# An antibody Fv against a PH domain-containing protein from Micromonospora

Target (residues written without a prefix): MRATNPTTRNRWLASLSVAAATVAGLAVPQQAQAAAGDVSYVLNHTNVRVCGSVRQIQCPDGLGANGVKGSVVGDQWDRTWCWRDGEWAGEPSTNRWFKITANTTAGWKTGWVSAAQVPIQAFVPWCSSWN

Starting Fv (heavy chain H:, light chain L:, each numbered sequentially): VH: QVQLQQSGPGLVKPSGTLSLTCAVSGASITSRARWSWVRQSPGRGLEWIGGIWNGGDTKYSPSLKSRVTMSVDQPKNQFSLHLTSVTAADTAVYYCARLSGVTDYWGQGTLVTVSS VL: DIQLTQSPSSLSVSVGDRVTITCRASQAIGVFLAWYQQKPGKAPKLLLYAAKLLASGVPSRFSGSGSGTDFTLTISSLQPEDFATYYCQHHFMGYFFGGGTKVEIK

A model of the two together, with the target as the first chain:
Amino acid sequence: MRATNPTTRNRWLASLSVAAATVAGLAVPQQAQAAAGDVSYVLNHTNVRVCGSVRQIQCPDGLGANGVKGSVVGDQWDRTWCWRDGEWAGEPSTNRWFKITANTTAGWKTGWVSAAQVPIQAFVPWCSSWN
Amino acid sequence: QVQLQQSGPGLVKPSGTLSLTCAVSGASITSRARWSWVRQSPGRGLEWIGGIWNGGDTKYSPSLKSRVTMSVDQPKNQFSLHLTSVTAADTAVYYCARLSGVTDYWGQGTLVTVSS
Amino acid sequence: DIQLTQSPSSLSVSVGDRVTITCRASQAIGVFLAWYQQKPGKAPKLLLYAAKLLASGVPSRFSGSGSGTDFTLTISSLQPEDFATYYCQHHFMGYFFGGGTKVEIK
Repeated sequence: MRATNPTTRNRWLASLSVAAATVAGLAVPQQAQAAAGDVSYVLNHTNVRVCGSVRQIQCPDGLGANGVKGSVVGDQWDRTWCWRDGEWAGEPSTNRWFKITANTTAGWKTGWVSAAQVPIQAFVPWCSSWN
Repeated sequence: QVQLQQSGPGLVKPSGTLSLTCAVSGASITSRARWSWVRQSPGRGLEWIGGIWNGGDTKYSPSLKSRVTMSVDQPKNQFSLHLTSVTAADTAVYYCARLSGVTDYWGQGTLVTVSS
Repeated sequence: DIQLTQSPSSLSVSVGDRVTITCRASQAIGVFLAWYQQKPGKAPKLLLYAAKLLASGVPSRFSGSGSGTDFTLTISSLQPEDFATYYCQHHFMGYFFGGGTKVEIK
């Protein structure tokens, strides 16, 4: 087991010994660390869409309309999967879209929301498609 | 947890280059985060200089863009600021920071004086 | 470029006072606004994010409101530890700060 092997401790020592000692002395709030993860704060009434567009156009990656799968119910912290740039939308204006899983007026849905509706954004990878 | 430790000279000659380094512990510099530099002077207050965004993209303040570069040294888990052609107006306390919009981690600050 | 204008630039107040600080954005920024507190010789400390949400460990006497271009930070009953400089900061397309509001003892 790598974590218990003294001879491999060098990879862990540089990371674990410094981080653990310093962190323990400075007590960092768990909420703040969790919010830097894979969840985003999404505003009430945000439309969860089939792809990154507000228009009634067909998504580039497949069949289906640029439709609303549901509207977010209440401000909420939502699991965020990835980002992709699409149509410019929102106030303030942005072309960034996030794929999220949210509680909506049509139940739990996975789909795309404009970054303009996401004031706290997870650090997530780029998506290669709208799927 | 995450700690940021700054290093670099506190005195720079006019027309020279201001260079500061921020060493990160408790997280990998390769994690997706907003690694930023902010400075503060009595005349201008807090001024965001720029940062490394979204997996390596850099963004710089428009007012400083022509004189600023930032870089990452992944093996050393560090990121750096370079500001060229400095004048007395660049005298300030310089902070490195990891800005997330929910939780911030800040370096200790470095007073850099630009003086002959 | 989105400019943030804070007012007032300074306040002279007493413990127990209600303090209100405003921040105006030159363009609409939704709720992409944070408030910071800074004491001399220290780095800024995040108080509020998303215009109104309290950061961990921040007392409930701090509150925020606003959306779009006009934002307010309120301290309902000022305490001795609240004498500091307060900055608004937008985070939509980078990290830009307002000019600050210094809250001083009367």

Every structure and binding effect here comes from prediction, so each is a plausible estimate and none is a measurement.

## The loops facing Pro92 and Phe123

Problem: H:Tyr105 grazes Val28 and Gln33, while L:Phe92 rests on Pro92, Ser93 and Thr94. What do H:Tyr105Pro and L:Phe92Tyr do?

Solution: The variant is a much poorer predicted binder and cannot be reliably placed on the target. Proline may distort the base of CDR-H3, though neither substitution is tested alone.

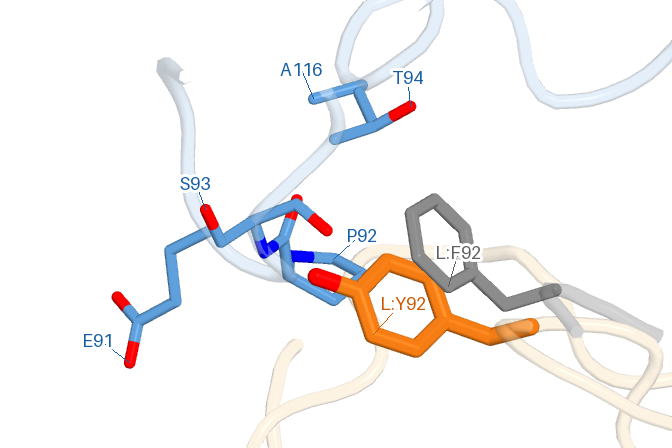
L:Phe92Tyr overlaid on the parent pose near Pro92, Ser93 and Thr94, with the old side chain gray, the new orange and target residues blue. Here and below, any dashes link polar atoms that lie close in one sampled model; the text follows the consensus of the predictions, so the two can differ.

Problem: H:Trp53 has no consistent contact; H:Leu99 brushes Phe123, H:Ser100 brushes Ile120 and Phe123, and H:Thr103 brushes Ala32. How does the combination H:Trp53Arg, H:Leu99Asn, H:Ser100Val and H:Thr103Glu fare?

Solution: It is a better predicted binder and becomes the parent sequence, the basis for subsequent variants. The new side chains touch little, and H:Arg53 even approaches the like-charged Arg96. The benefit may be indirect: the pose shifts, and H:Arg32 gains a hydrogen bond to the Phe123 backbone.

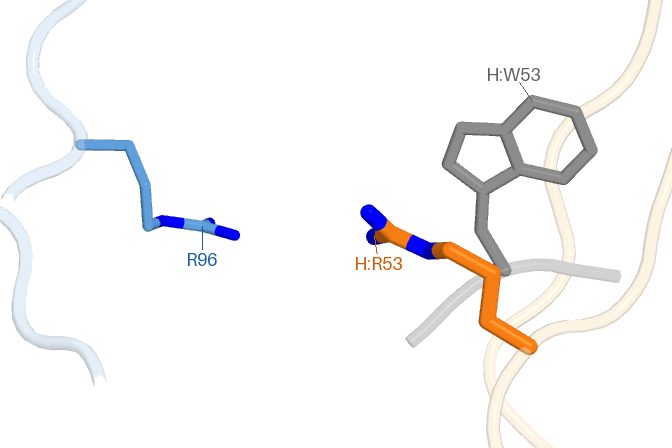
H:Trp53Arg beside Arg96.

Problem: H:Ala33 skims Phe123, and L:Phe32 lies against Pro92, Ala116, Val118 and Pro119. What follows from H:Ala33Met with L:Phe32Asn?

Solution: A poorer predicted binder results. In a different pose, H:Met33 meets Tyr41, Pro119 and Ile120, while L:Asn32 meets Gln76 and hydrogen-bonds to the Trp77 backbone. A small polar side chain probably cannot replace the ring on its nonpolar patch.

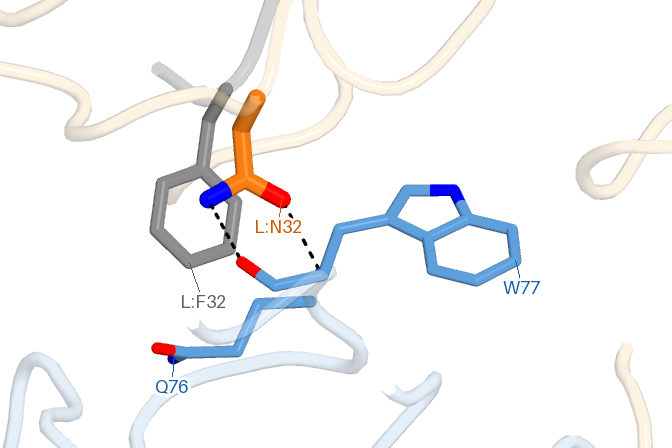
L:Phe32Asn near Gln76 and Trp77, with the old binder overlaid on the new pose.

Problem: H:Arg34 contacts Phe123, and H:Val102 contacts Ala34 and Trp77. What happens with H:Arg34Leu and H:Val102Leu?

Solution: This pair gives a better predicted binder and is carried forward as the parent sequence. H:Leu34 keeps Phe123, H:Leu102 spans Trp77 and Ile120, and a shifted pose brings H:Val100 onto Ala36, although L:Tyr49 loses Trp77. Leucine plausibly suits both hydrophobic surfaces, but the credit cannot be divided.

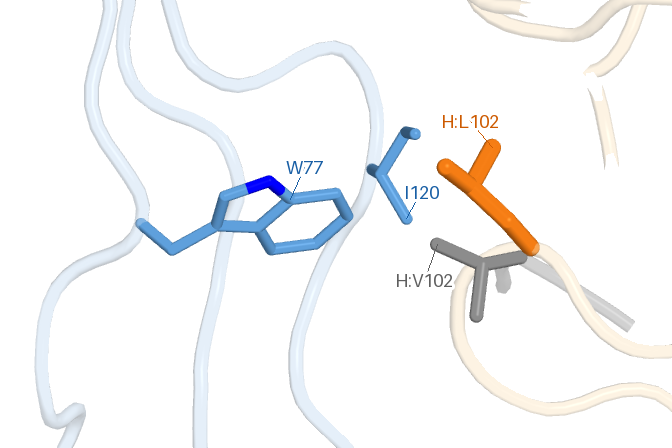
H:Val102Leu by Trp77 and Ile120, with the old binder overlaid on the new pose.

## Around Trp77 and Ile120

Problem: H:Leu102 sits on Trp77 and Ile120, H:Ala33 and H:Asn99 graze Phe123, and L:Gly30 grazes Glu91 and Pro92. How do H:Ala33Phe, H:Asn99Phe, H:Leu102Asn and L:Gly30Phe change things?

Solution: They make a far poorer predicted binder, with no dependable pose. The added rings may crowd the loops, and asparagine is a doubtful partner for a hydrophobic patch.

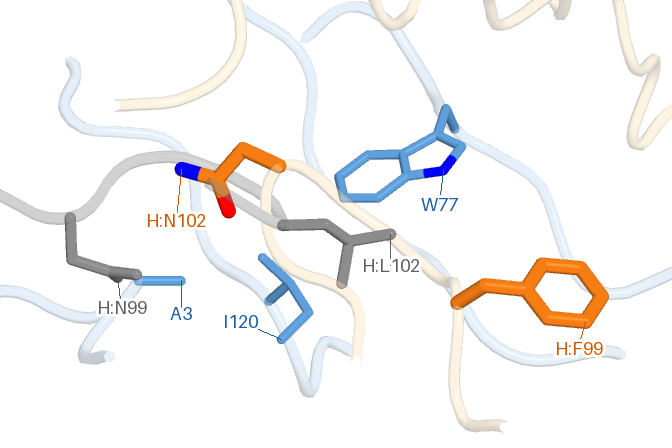
H:Leu102Asn and H:Asn99Phe with Ala3, Trp77 and Ile120.

Problem: H:Gly101 brushes Trp77 and Ile120, H:Glu103 has no lasting partner, L:Ile29 brushes Pro92, and L:Tyr49 leans on Ile120. What comes of H:Gly101Phe, H:Glu103Gln, L:Ile29Ser and L:Tyr49Ile?

Solution: The result is a poorer predicted binder. H:Phe101 reaches Ala36, Gly37 and Val39 while the other substituted positions gain nothing. The pose moves and H:Leu102 loses Ile120, so the ring may be displacing useful packing.

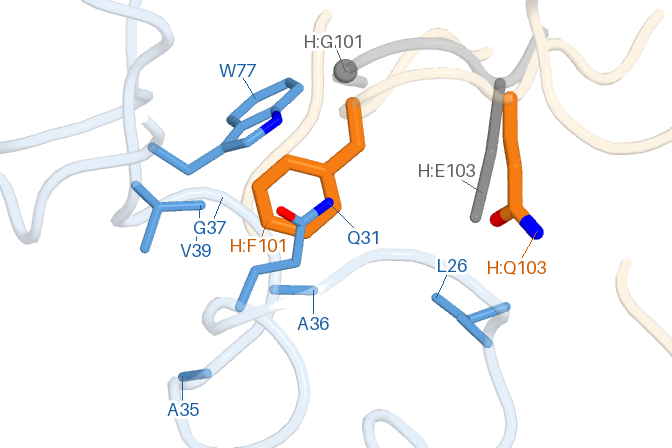
H:Gly101Phe and H:Glu103Gln with Ala36, Gly37, Val39 and Trp77.

Problem: H:Arg32 touches Gly37 and Phe123, hydrogen-bonds to the Phe123 backbone, forms a salt bridge with Asp38 and lies near Arg79. What does H:Arg32Pro do?

Solution: The variant is an equally good predicted binder, and the parent sequence stays. Proline keeps only the Phe123 packing, and H:Val100 trades Ala36 for Ala35. Relief of repulsion from Arg79 may offset the lost polar bonds.

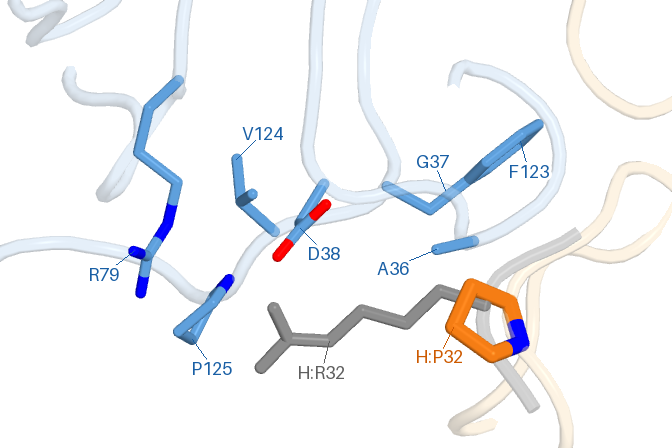
H:Arg32Pro among Gly37, Asp38, Arg79 and Phe123.

Problem: H:Ala33 skims Phe123, H:Gly55 has no regular contact, L:Ala28 meets Glu91, and L:Val31 meets Leu43 and Pro119. What is the effect of H:Ala33Trp, H:Gly55Trp, L:Ala28Lys and L:Val31Met?

Solution: This is a much poorer predicted binder, and its placement is uncertain. Every substitution adds bulk, which suggests crowding. H:Ala33 has now been enlarged in several unfavorable variants, though never alone.

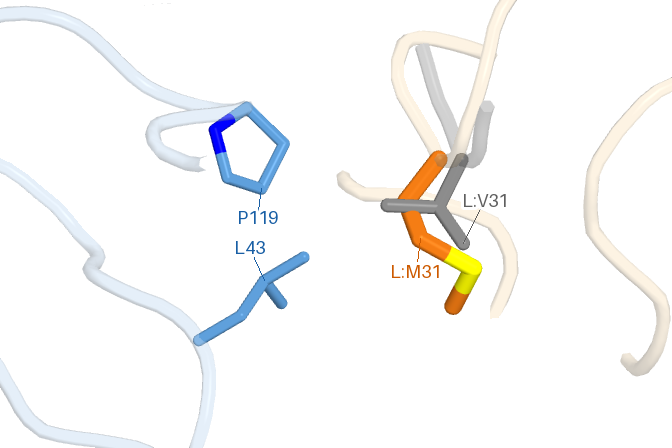
L:Val31Met overlaid on the parent pose beside Leu43 and Pro119.

Problem: The framework residue L:Tyr49 rests against Ile120. How does L:Tyr49Arg compare?

Solution: Arginine yields a better predicted binder, which takes over as the parent sequence. It still rests against Ile120, presumably through the nonpolar stretch of its side chain. No new contact explains the gain.

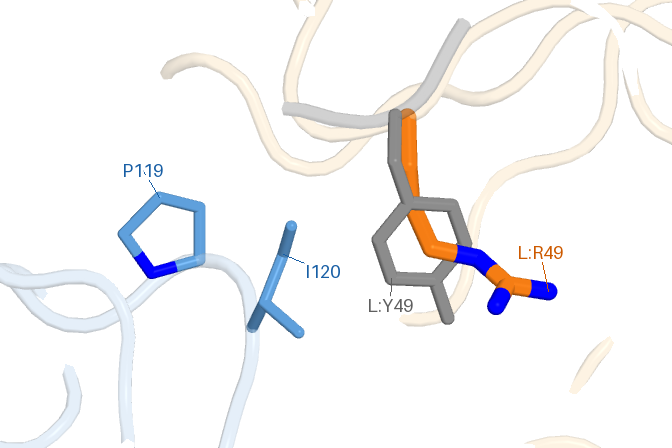
L:Tyr49Arg next to Pro119 and Ile120.

## CDR-H3 and the Pro119 patch

Problem: H:Arg32 engages Gly37, Asp38 and Phe123, H:Asp57 has no stable contact, H:Gly101 grazes Ile120, and L:Phe32 covers Pro92, Ala116, Val118 and Pro119. What about H:Arg32Pro, H:Asp57Pro, H:Gly101Leu and L:Phe32His?

Solution: Together they produce a far poorer predicted binder. L:His32 hydrogen-bonds to the Ala116 backbone but loses Val118, H:Leu101 makes only glancing contacts, and the shifted H:Val100 leaves Ala36 and Phe123. H:Arg32Pro was neutral earlier, so suspicion falls on the other substitutions.

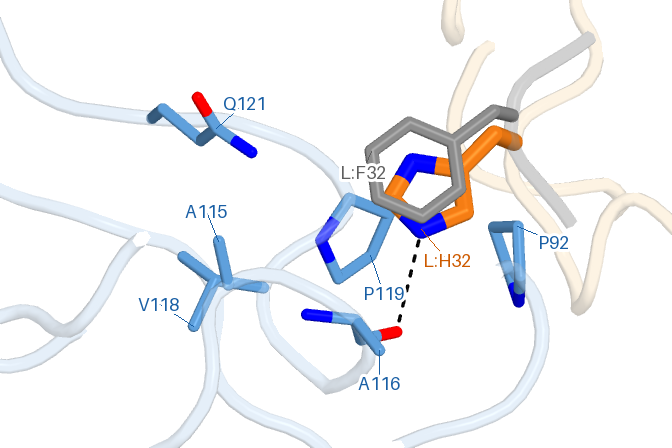
L:Phe32His with Pro92, Ala116, Val118 and Pro119.

Problem: H:Gly101 makes only faint contact with Ile120. What does H:Gly101Ile do by itself?

Solution: It makes a much poorer predicted binder. Isoleucine settles against Ala34, Trp77 and Ile120, but the pose shifts, H:Arg32 loses its Asp38 salt bridge and H:Val100 loses Ala36. Since that bridge proved dispensable, the likelier cause is that the loop needs glycine's small size or backbone freedom.

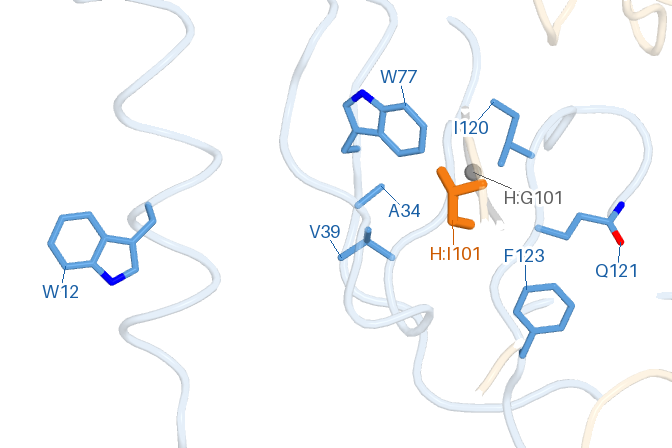
H:Gly101Ile among Ala34, Trp77 and Ile120.

Problem: H:Asn54 brushes Phe123 and Val124, H:Gly101 brushes Ile120, L:Phe32 covers its patch around Pro119, and L:Ala55 has no persistent contact. How do H:Asn54Leu, H:Gly101Phe, L:Phe32Met and L:Ala55Asp fare?

Solution: Again the variant is a far poorer predicted binder. H:Phe101 contacts Val39, Trp77 and Ile120, but the pose moves, H:Val100 leaves Ala36, and L:Met32 gives up Pro92 and Val118. Both replacing the glycine and losing the light-chain ring probably contribute.

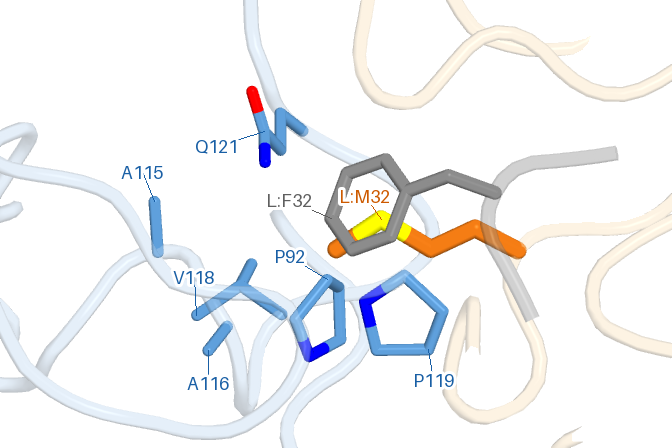
L:Phe32Met with Pro92, Ala116, Val118 and Pro119.

Problem: H:Arg32 engages Gly37, Asp38 and Phe123, H:Arg53 touches Phe123, L:Val31 touches Leu43 and Pro119, and L:Arg49 touches Ile120. What results from H:Arg32Tyr, H:Arg53Lys, L:Val31Trp and L:Arg49Val?

Solution: A much poorer predicted binder emerges. The substituted positions keep their packing partners, H:Tyr32 extends to Val124 and Pro125 without the salt bridge, and H:Lys53 nears Arg96. However, H:Val100 loses Phe123 and H:Leu102 loses Ile120, suggesting that the larger rings push CDR-H3 out of place.

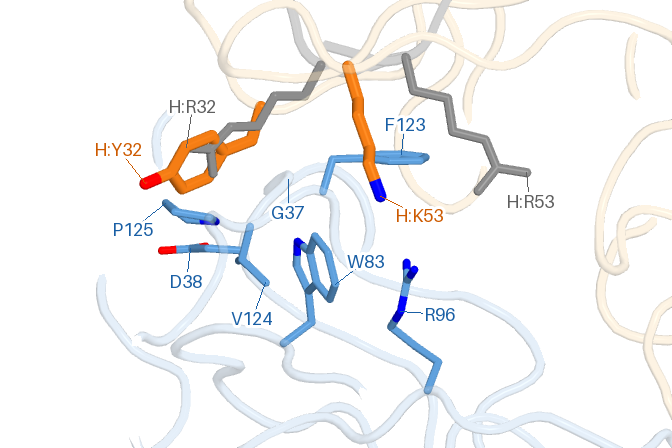
H:Arg32Tyr and H:Arg53Lys with Asp38, Arg96, Phe123, Val124 and Pro125.

## CDR-H3 and the rim

Problem: H:Ser31 has no consistent partner, H:Leu102 lies against Trp12, Trp77 and Ile120, L:Leu53 meets Tyr41, and L:Phe92 meets Pro92 and Ser93. What do H:Ser31Met, H:Leu102Met, L:Leu53Arg and L:Phe92Leu do?

Solution: They give a poorer predicted binder. In the shifted pose, H:Met102 retains only Trp77, L:Arg53 stays on Tyr41, and L:Leu92 loses Ser93. Methionine may fill the hydrophobic site less well than branched leucine.

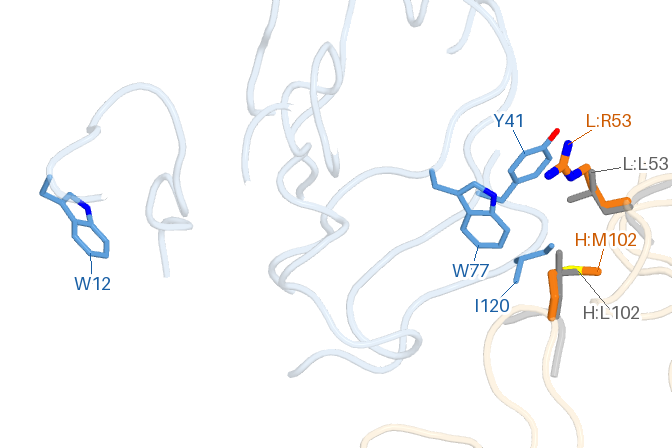
H:Leu102Met and L:Leu53Arg with Trp12, Tyr41, Trp77 and Ile120.

Problem: H:Glu103 lightly touches Arg9 and Trp12. What happens with H:Glu103Gly?

Solution: This single substitution makes a far poorer predicted binder. Glycine holds no contact, and the Fv adopts a different pose. Such faint lost contacts hardly explain the drop; glutamate may support the loop's shape or supply useful charge.

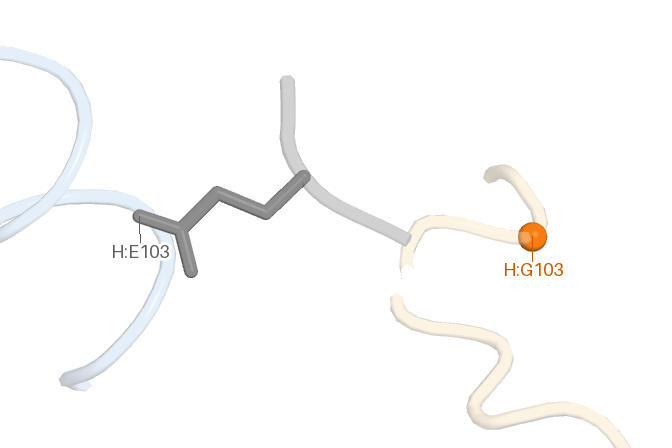
H:Glu103Gly, with the old binder overlaid on the new pose and no target residue near enough to draw.

Problem: H:Gly55 skims Trp83, Val124, Pro125 and Trp126, and L:Phe92 rests on Pro92 and Ser93. How does H:Gly55Glu with L:Phe92Leu compare?

Solution: It is neither a better nor a poorer predicted binder, so the parent sequence is kept. The pose shifts, H:Glu55 finds no partner, and L:Leu92 retains Pro92. Both positions seem tolerant of these substitutions, unless their effects cancel.

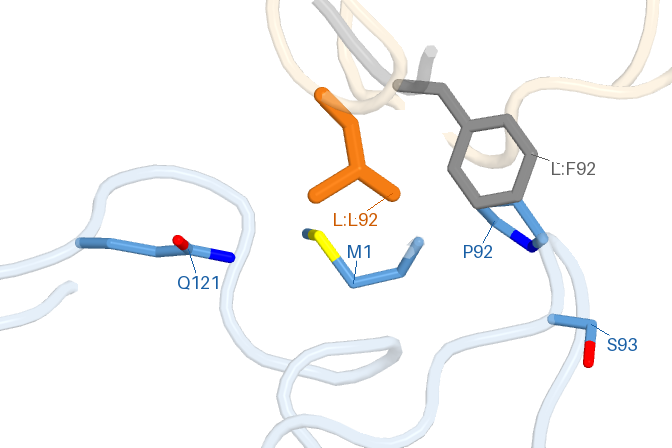
L:Phe92Leu near Pro92 and Ser93.

Problem: H:Gly56 grazes Val124, and H:Gly101 grazes Ile120. What follows from H:Gly56Glu and H:Gly101Leu?

Solution: The pair makes a poorer predicted binder. H:Glu56 holds no contact, and H:Leu101 reaches Val39 and Trp77, but the pose shifts and H:Val100 loses Phe123. A side chain at H:101 again appears to gain contacts at its neighbors' expense.

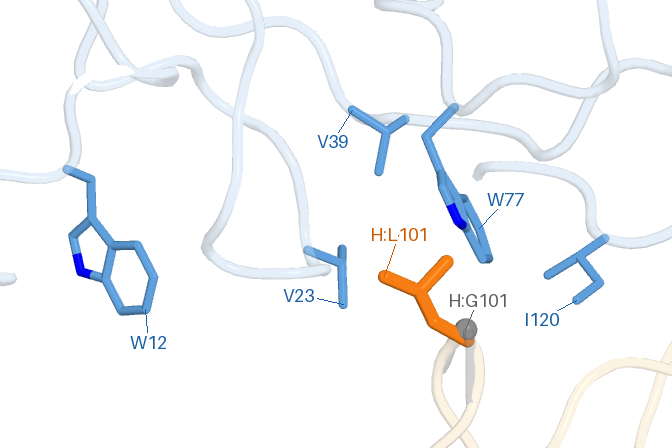
H:Gly101Leu with Val39, Trp77 and Ile120.

## The interface as a whole

The best design carries H:Arg34Leu, H:Trp53Arg, H:Leu99Asn, H:Ser100Val, H:Val102Leu, H:Thr103Glu and L:Tyr49Arg. It is a far better predicted binder than the starting Fv, with a confidently modelled interface.

Its sequence is: VH: QVQLQQSGPGLVKPSGTLSLTCAVSGASITSRALWSWVRQSPGRGLEWIGGIRNGGDTKYSPSLKSRVTMSVDQPKNQFSLHLTSVTAADTAVYYCARNVGLEDYWGQGTLVTVSS VL: DIQLTQSPSSLSVSVGDRVTITCRASQAIGVFLAWYQQKPGKAPKLLLRAAKLLASGVPSRFSGSGSGTDFTLTISSLQPEDFATYYCQHHFMGYFFGGGTKVEIK

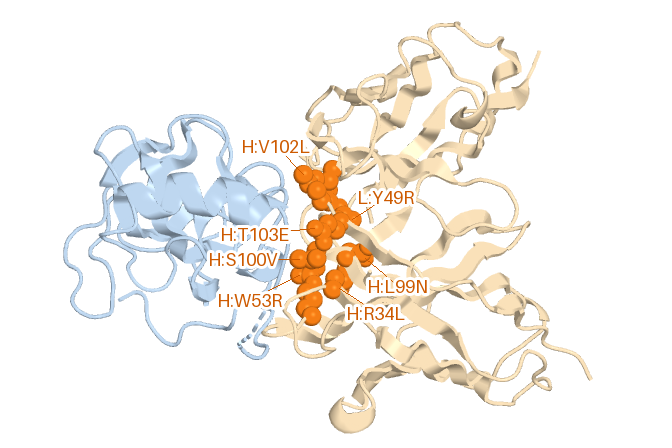
The final complex, with the target pale blue, the binder pale orange and side chains that differ from the start as orange spheres.

The predictions favor close nonpolar packing against this target. Leucine at H:102 fits Trp12, Trp77 and Ile120, while H:Leu34, H:Val100 and H:Arg53 gather around Phe123. On the light chain, phenylalanine at L:32 covers Pro92, Ala116, Val118 and Pro119, beside the compact L:Val31 and L:Ala50. Arginine is preferred to tyrosine at L:49, against Ile120. L:Leu53 on Tyr41 and a salt bridge from L:Lys52 to Asp75 add to the modelled interface, whereas the H:Arg32 salt bridge and the L:Phe92 ring appear replaceable.

Single substitutions give the clearest warnings: the predictions favor keeping H:Gly101 and H:Glu103. Combined variants argue more tentatively against enlarging H:Ala33 or L:Val31, and against replacing L:Phe32 or H:Leu102. Extra contacts from a larger side chain tend not to help predicted binding when they move CDR-H3 off its existing partners.